Substitutions in a minibinder against a Peptidase M15A C-terminal domain-containing protein

A proline in a loop near the N-terminus was the landmark of this site on the target, a Peptidase M15A C-terminal domain-containing protein. Beside it lay a hydrophobic patch, bordered by two aspartates.

Target sequence: MAVLPLRHFSPLEFRCKCGCGAGMEKMDADLLQMLDEARDLAGIPFPLSSAYRCPKHNKAVGGVPTSAHTRGYAVDIRCVDSHSRFVMLQALLEAGFRRIELAPTWIHVDNDPDKPRDVAFYQHGGKY

The starting minibinder, 64 residues long: LDERRMKKLIRMYENSGKEYVSVAERMKKDMSGKTLKEGLKRLEDLEVMQLVPINQMKKVIAAQ

Predicted starting complex, target first:
Amino acid sequence: MAVLPLRHFSPLEFRCKCGCGAGMEKMDADLLQMLDEARDLAGIPFPLSSAYRCPKHNKAVGGVPTSAHTRGYAVDIRCVDSHSRFVMLQALLEAGFRRIELAPTWIHVDNDPDKPRDVAFYQHGGKY
Amino acid sequence: LDERRMKKLIRMYENSGKEYVSVAERMKKDMSGKTLKEGLKRLEDLEVMQLVPINQMKKVIAAQ
Repeated sequence: MAVLPLRHFSPLEFRCKCGCGAGMEKMDADLLQMLDEARDLAGIPFPLSSAYRCPKHNKAVGGVPTSAHTRGYAVDIRCVDSHSRFVMLQALLEAGFRRIELAPTWIHVDNDPDKPRDVAFYQHGGKY
Repeated sequence: LDERRMKKLIRMYENSGKEYVSVAERMKKDMSGKTLKEGLKRLEDLEVMQLVPINQMKKVIAAQ
């Protein structure tokens, strides 16, 4: 089992895209461990398209106020081809993620304790 | 106090300290420009990573 410090990710990858400077230090430790383990299991890169989002940035990109990204429980992983999607999904489930949302160019995972588990969603152009 | 959660967080912090030592040892043994640059980058990354368990330990203590 992977434990902090992370082997496959650097802190910069988790920074809010607005430039406020907040990032990895806002993330849930269990989320980070499962993500690092999933990356190890998958054996392919996990480019993060979104990780921590501060409340201001979350609003600006159309995120809901209860977004798991604002509480450090979520990441979006860039994923555009069917093979990578299968490999990533298998690894994410094996690492313990139980909330997965599929979009055309990314996979969202979270371990938000305030939300239902054992769910997989399709997103159509939405932002979470 | 959630002792199981706290013990896990303490171990995460301890592992960061072990890697600090390991990185420093590699840098002392191989003072090539590549090793020093990569080692410094890793030390900087560890500085941020260690904040994760610290921040969550604060939350566990505040919740009791």

All structures and changes in binding described here were computed, and none was checked by experiment.

Two binder helices covered the site. From helix 2, L46 and M49 lay against that proline, target P5, while V52 sat among target L4, M24, A29 and L32. From helix 1, M12 met target V3, L4 and A29, and R5 and K8 formed salt bridges at the acidic border. Each variant was made from the template, meaning the best design up to that point.

With K41→Q + V52→L, predicted binding went down sharply. On helix 2, K41 had only grazed target S10, whereas V52 had been lodged in the hydrophobic patch. The variant could not be placed reliably on the target. Leucine may have been too long for the valine's niche, although the two substitutions were not separated.

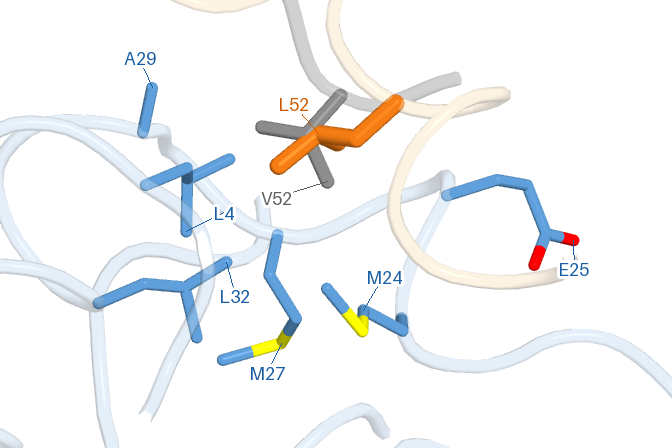
V52→L near target L4, M24, A29 and L32, with the old side chain gray, the new one orange and target residues blue. Only one of the repeated predictions is pictured each time, with dashes for its possible hydrogen bonds; the text follows the consensus of the predictions, so the two can differ.

The computed call for V52→T + Q56→M was much weaker binding. Binder Q56, further along helix 2, had brushed target M27, D28 and A29, and no dependable model of the new complex emerged. Threonine keeps valine's shape but would bring a hydroxyl among nonpolar side chains, a plausible cost that could not be distinguished from the methionine's effect.

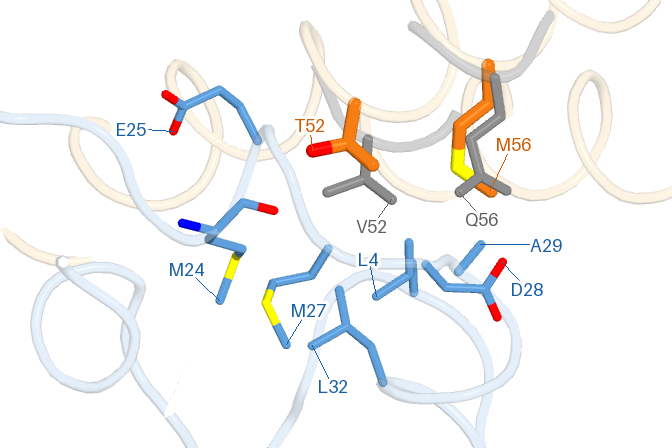
V52→T + Q56→M with target M24, M27, D28, A29 and L32.

Given G17→S + Q50→M, the binder was expected to bind better. Neither position, on helices 1 and 2 respectively, held a steady target contact before or after, though binder V48 gained packing against target M24. The benefit was presumably indirect, and the contacts did not reveal its source. This variant became the template.

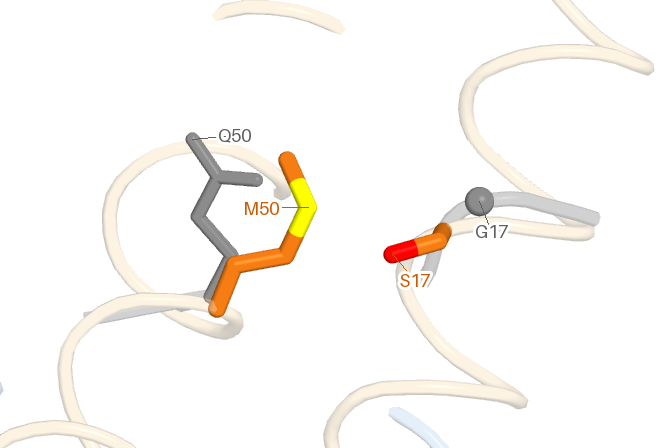
G17→S + Q50→M, with no target residue near enough to be drawn.

When R42→M was applied, modelled binding fell steeply. The helix 2 arginine had hydrogen-bonded to the backbone of target L6, while methionine, which has no side-chain donor, found no lasting partner. Helix 1 contacts changed too: M12 traded target V3 for L4 and A29, and binder N15 lost its hold on target V3 and L4. The arginine may have helped keep this loop aligned with both helices.

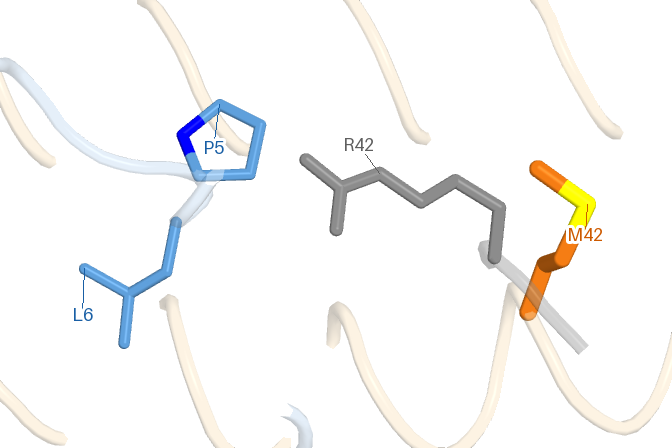
R42→M beside target P5 and L6.

For R5→H + R42→I, computed binding dropped a long way. Binder R5 had formed salt bridges with target D28 and D30, which a shorter, mostly neutral histidine would struggle to maintain, and isoleucine could not replace the hydrogen bond from binder R42. Either loss could have mattered, but the variant's placement was too uncertain to inspect.

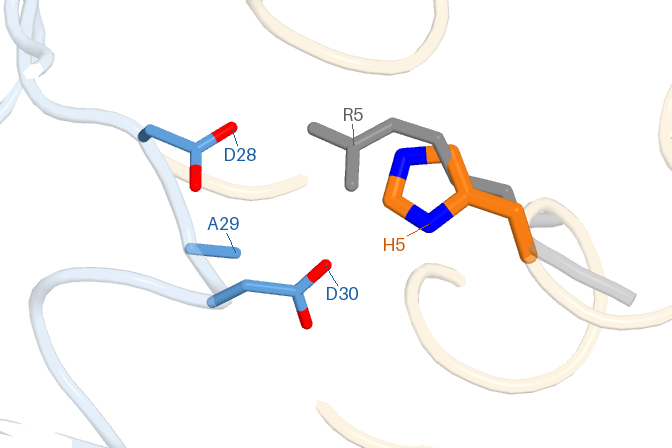
R5→H beside target D28, A29 and D30.

The prediction for R11→T + M12→F was stronger binding. On helix 1, R11 had scarcely reached target V3, and threonine now rested against it. Binder M12 had packed only against target V3 in the template, whereas phenylalanine covered V3, L4 and A29. A broad, rigid ring probably suited that nonpolar surface, though the threonine may have shared the credit. Both were carried forward.

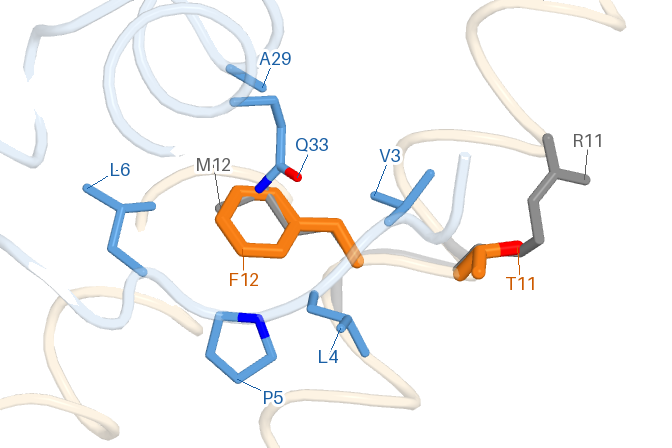
R11→T + M12→F with target V3, L4 and A29.

With R42→K, the binder was predicted to bind worse. Lysine kept the charge but lost the hydrogen bond to the backbone of target L6, and binder F12 slid from target V3 and L4 toward P5 and Q33. Even with the like charge of target R7 nearby, arginine seemed preferable, perhaps for the reach and bonding geometry of its guanidinium group.

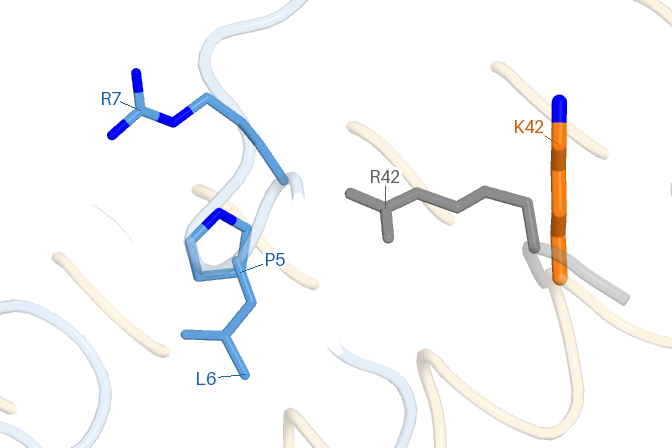
R42→K beside target P5, L6 and R7.

Applying D45→Y + M49→L lowered predicted binding greatly. In the middle of helix 2, D45 had lain against target S10 and P11, and M49 had spanned target P5, L6 and M24. No convincing bound arrangement was found. Tyrosine's bulk or leucine's branching might have spoiled the fit.

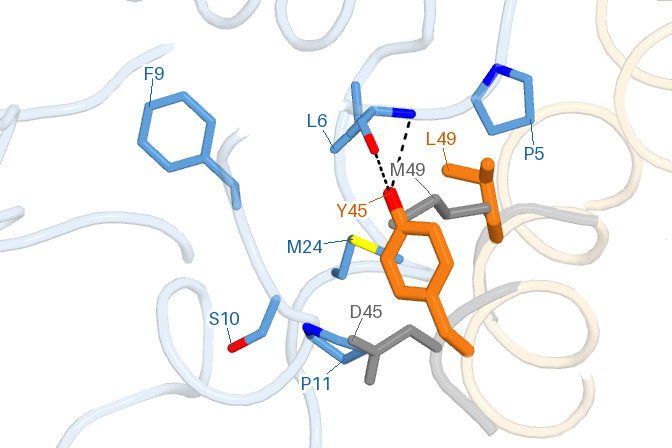
D45→Y + M49→L with target P5, L6, S10, P11 and M24.

For E19→P + L46→Q, modelled binding went far down. Both original residues had packed against target P5, and binder E19 had also paired with target R7. The new contacts could not be read with confidence. Proline would remove that salt bridge and might distort helix 1, while glutamine would set a polar amide against the target's proline ring.

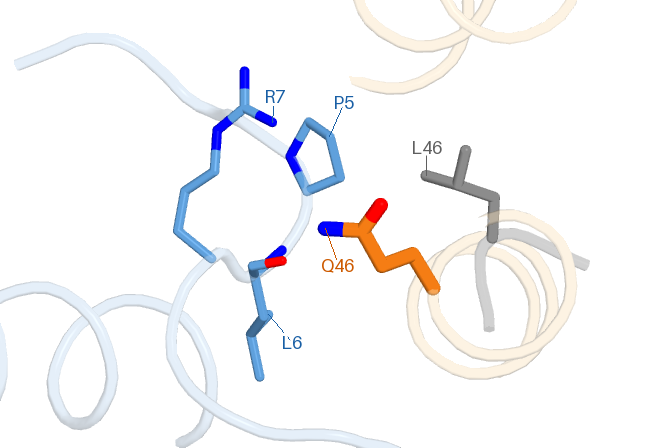
L46→Q near target P5, L6 and R7.

The computed call for R5→A + F12→I was weaker binding. Alanine gave up the salt bridges to target D28 and D30, and isoleucine merely skimmed target A29, leaving the rest of the ring's footprint vacant. Binder Q56 gained a hydrogen bond to target D28, apparently too little to compensate. Either substitution could have been responsible.

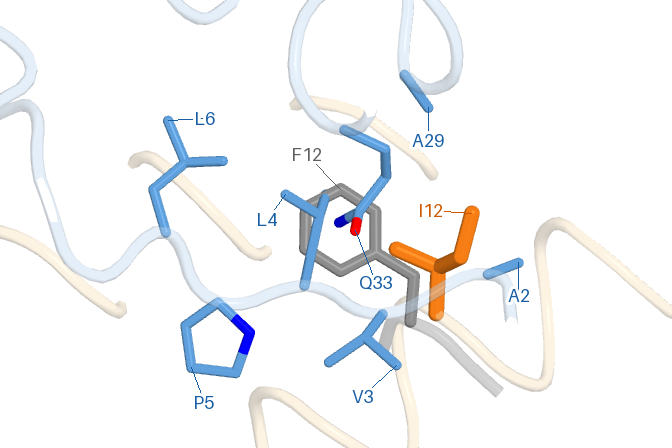
F12→I with target V3, L4 and A29.

Given L46→F + Q56→E, the binder was expected to bind far worse. Binder L46 had rested on target P5 and binder Q56 had sat near target D28, but the variant had no well-defined position on the target. The larger ring may have crowded the proline, or the new carboxylate may have been repelled by the aspartate.

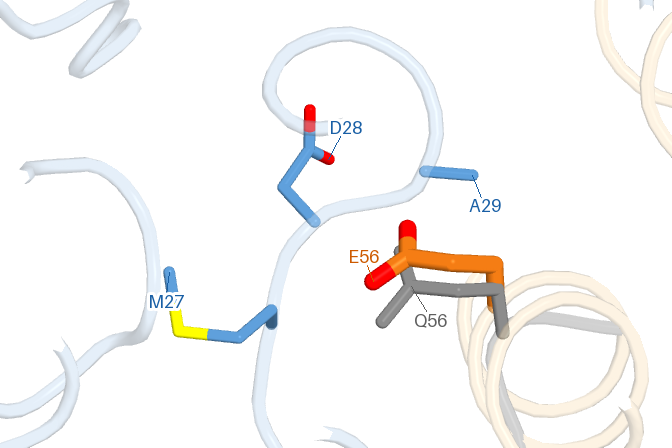
Q56→E beside target M27, D28 and A29.

When N15→I + V52→W was applied, computed binding fell heavily. Binder N15 had hydrogen-bonded to the backbone of target V3, which an isoleucine side chain cannot do. Tryptophan was probably too large for the space among target M24, A29 and L32, though there was no trustworthy complex in which to check this.

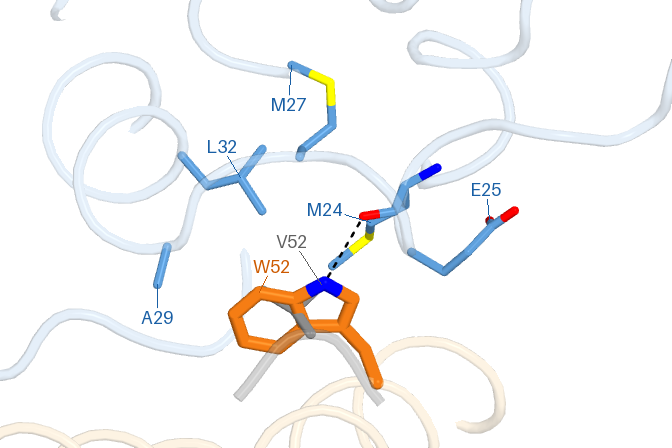
V52→W among target M24, A29 and L32.

With E19→T + M49→I, predicted binding went down sharply. Threonine still touched target P5 but lost the salt bridge to R7, and isoleucine kept target L6 and M24 but no longer reached P5. Binder L46 also came off that proline. The shorter, branched side chains seemed unable to span the same surface, although their separate effects were unknown.

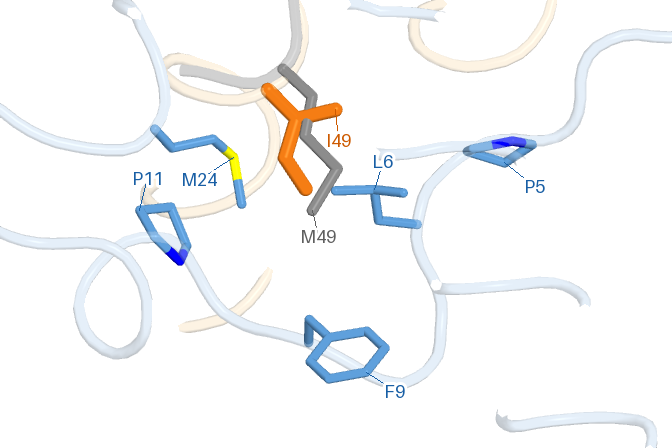
M49→I with target P5, L6 and M24.

The prediction for N15→F was much weaker binding. The ring preserved the packing from helix 1 against target L4 but lost the hydrogen bond to the backbone of V3. As a lone substitution, it suggested that extra nonpolar surface could not stand in for a polar partner to that backbone.

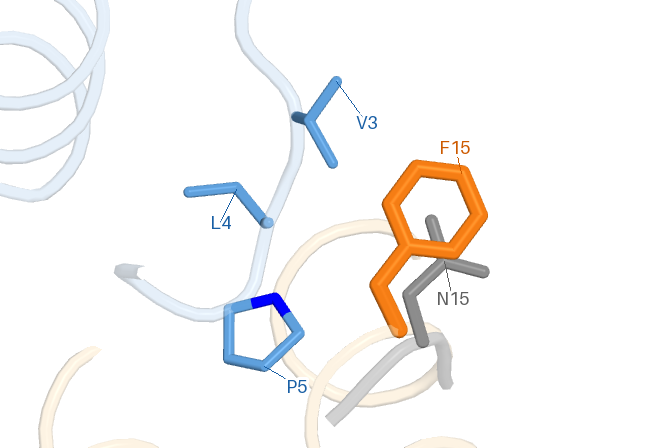
N15→F beside target V3, L4 and P5.

With Q56→N, the binder was predicted to bind better. Glutamine had made only glancing contact with target M27, D28 and A29. Asparagine hydrogen-bonded to the backbone of M27 and A29 and packed against D28 and A29. Removing one methylene apparently put the same amide where the target's main chain could use it. This variant became the template.

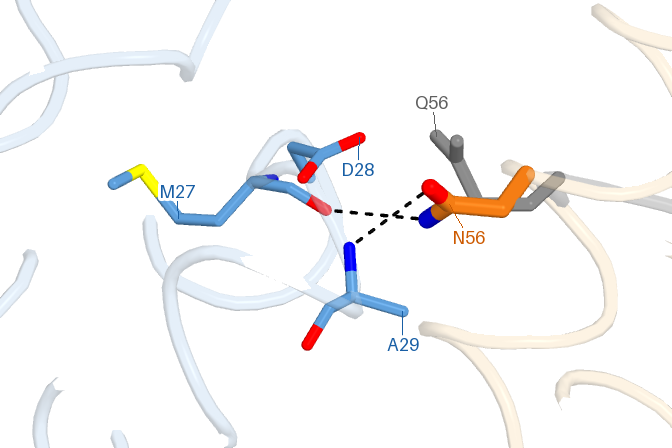
Q56→N beside target M27, D28 and A29.

Applying N15→K + K59→P cut modelled binding severely. Binder N15 had engaged target V3 and L4, while binder K59 had just brushed target K26 and R71. The variant's binding mode was unresolved. Lysine may have been too long to reproduce the backbone hydrogen bond, and proline could have disrupted the end of helix 2.

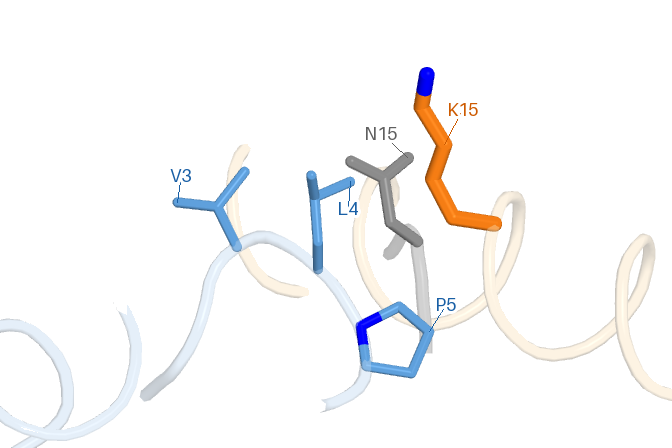
N15→K beside target V3, L4 and P5.

For F12→A, computed binding went down. Alanine retained target L4 but lost V3 and A29, and the neighboring binder N15 lost its hydrogen bond and packing. This isolated the ring's contribution and suggested that it both covered the patch and steadied helix 1 against the loop.

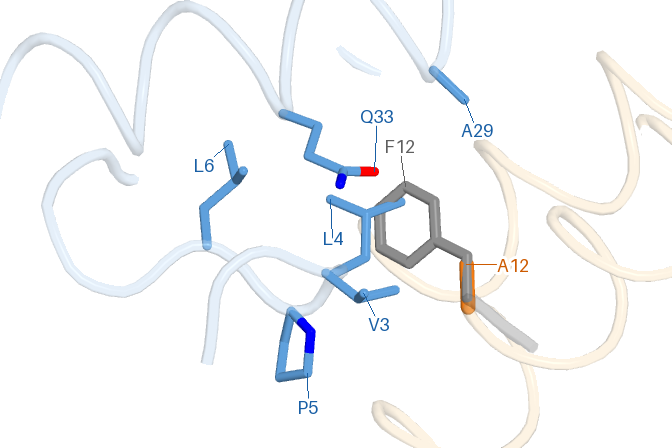
F12→A with target V3, L4 and A29.

The computed call for K59→A was essentially unchanged binding. The lysine's faint contacts with target K26 and R71 disappeared and alanine made no steady ones, so this peripheral side chain probably contributed little. The template kept its lysine.

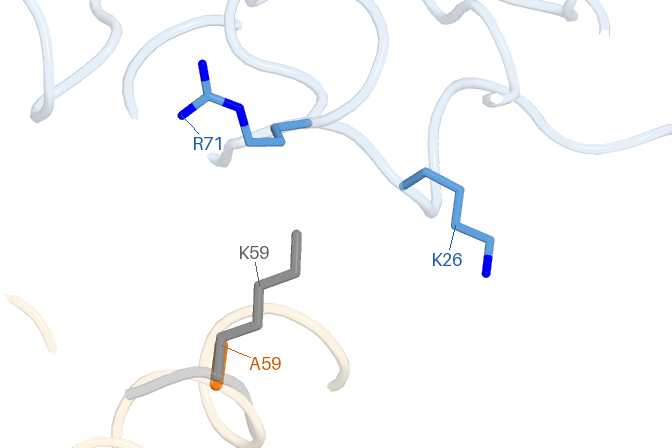
K59→A near target K26 and R71.

Given L46→F + K59→R, the binder was expected to bind much worse. Phenylalanine still lay against target P5, and arginine gained a hydrogen bond to the backbone of target K26. However, binder R42 lost its bond to target L6, and binder M49 left target M24. Both variants carrying F46 fared badly, which hinted at crowding by the ring, though it was never tested alone.

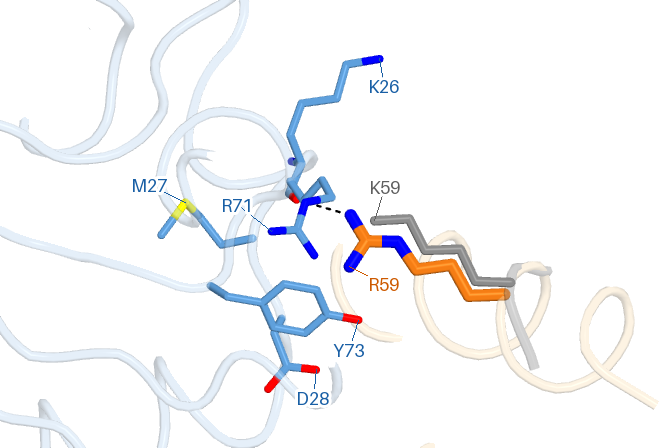
K59→R with target K26, M27, D28 and R71.

The best design overall carried R11→T + M12→F + G17→S + Q50→M + Q56→N. It was predicted to bind far better than the starting design, and its interface was modelled with confidence.

Final sequence: LDERRMKKLITFYENSSKEYVSVAERMKKDMSGKTLKEGLKRLEDLEVMMLVPINNMKKVIAAQ

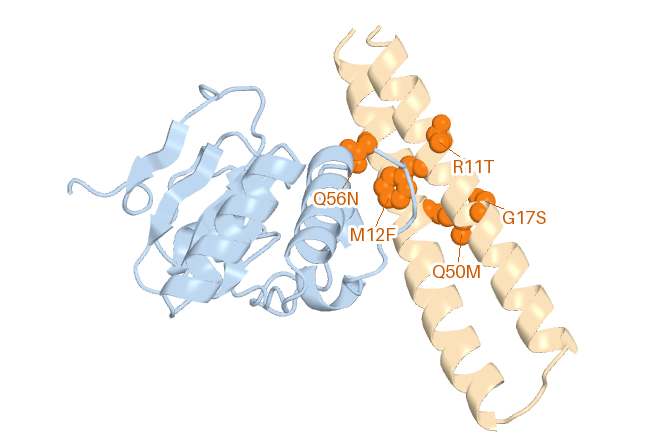
The final complex, with the target pale blue, the binder pale orange and side chains that differ from the start as orange spheres.

The predictions favored a closely fitted nonpolar center: an aromatic ring at binder position 12 over target V3, L4 and A29, leucine at 46 against target P5, a flexible methionine at 49 spanning target P5, L6 and M24, and a compact valine at 52 against target M24, A29 and L32. Around it, they favored side chains that hydrogen-bond to the target's backbone, namely asparagine at binder positions 15 and 56 and arginine at 42. The best design also kept binder R5 and K8 opposite the target's aspartates, while position 59 tolerated alanine.

The predictions argued against trading those backbone partners for hydrophobic residues, replacing R42 even with lysine, or shrinking F12. On the weaker evidence of paired substitutions, they also disfavored extra bulk at binder positions 46 or 52, polar groups at either, branching at 49, an acid at 56, loss of charge at 5 or 19, and proline within the helices.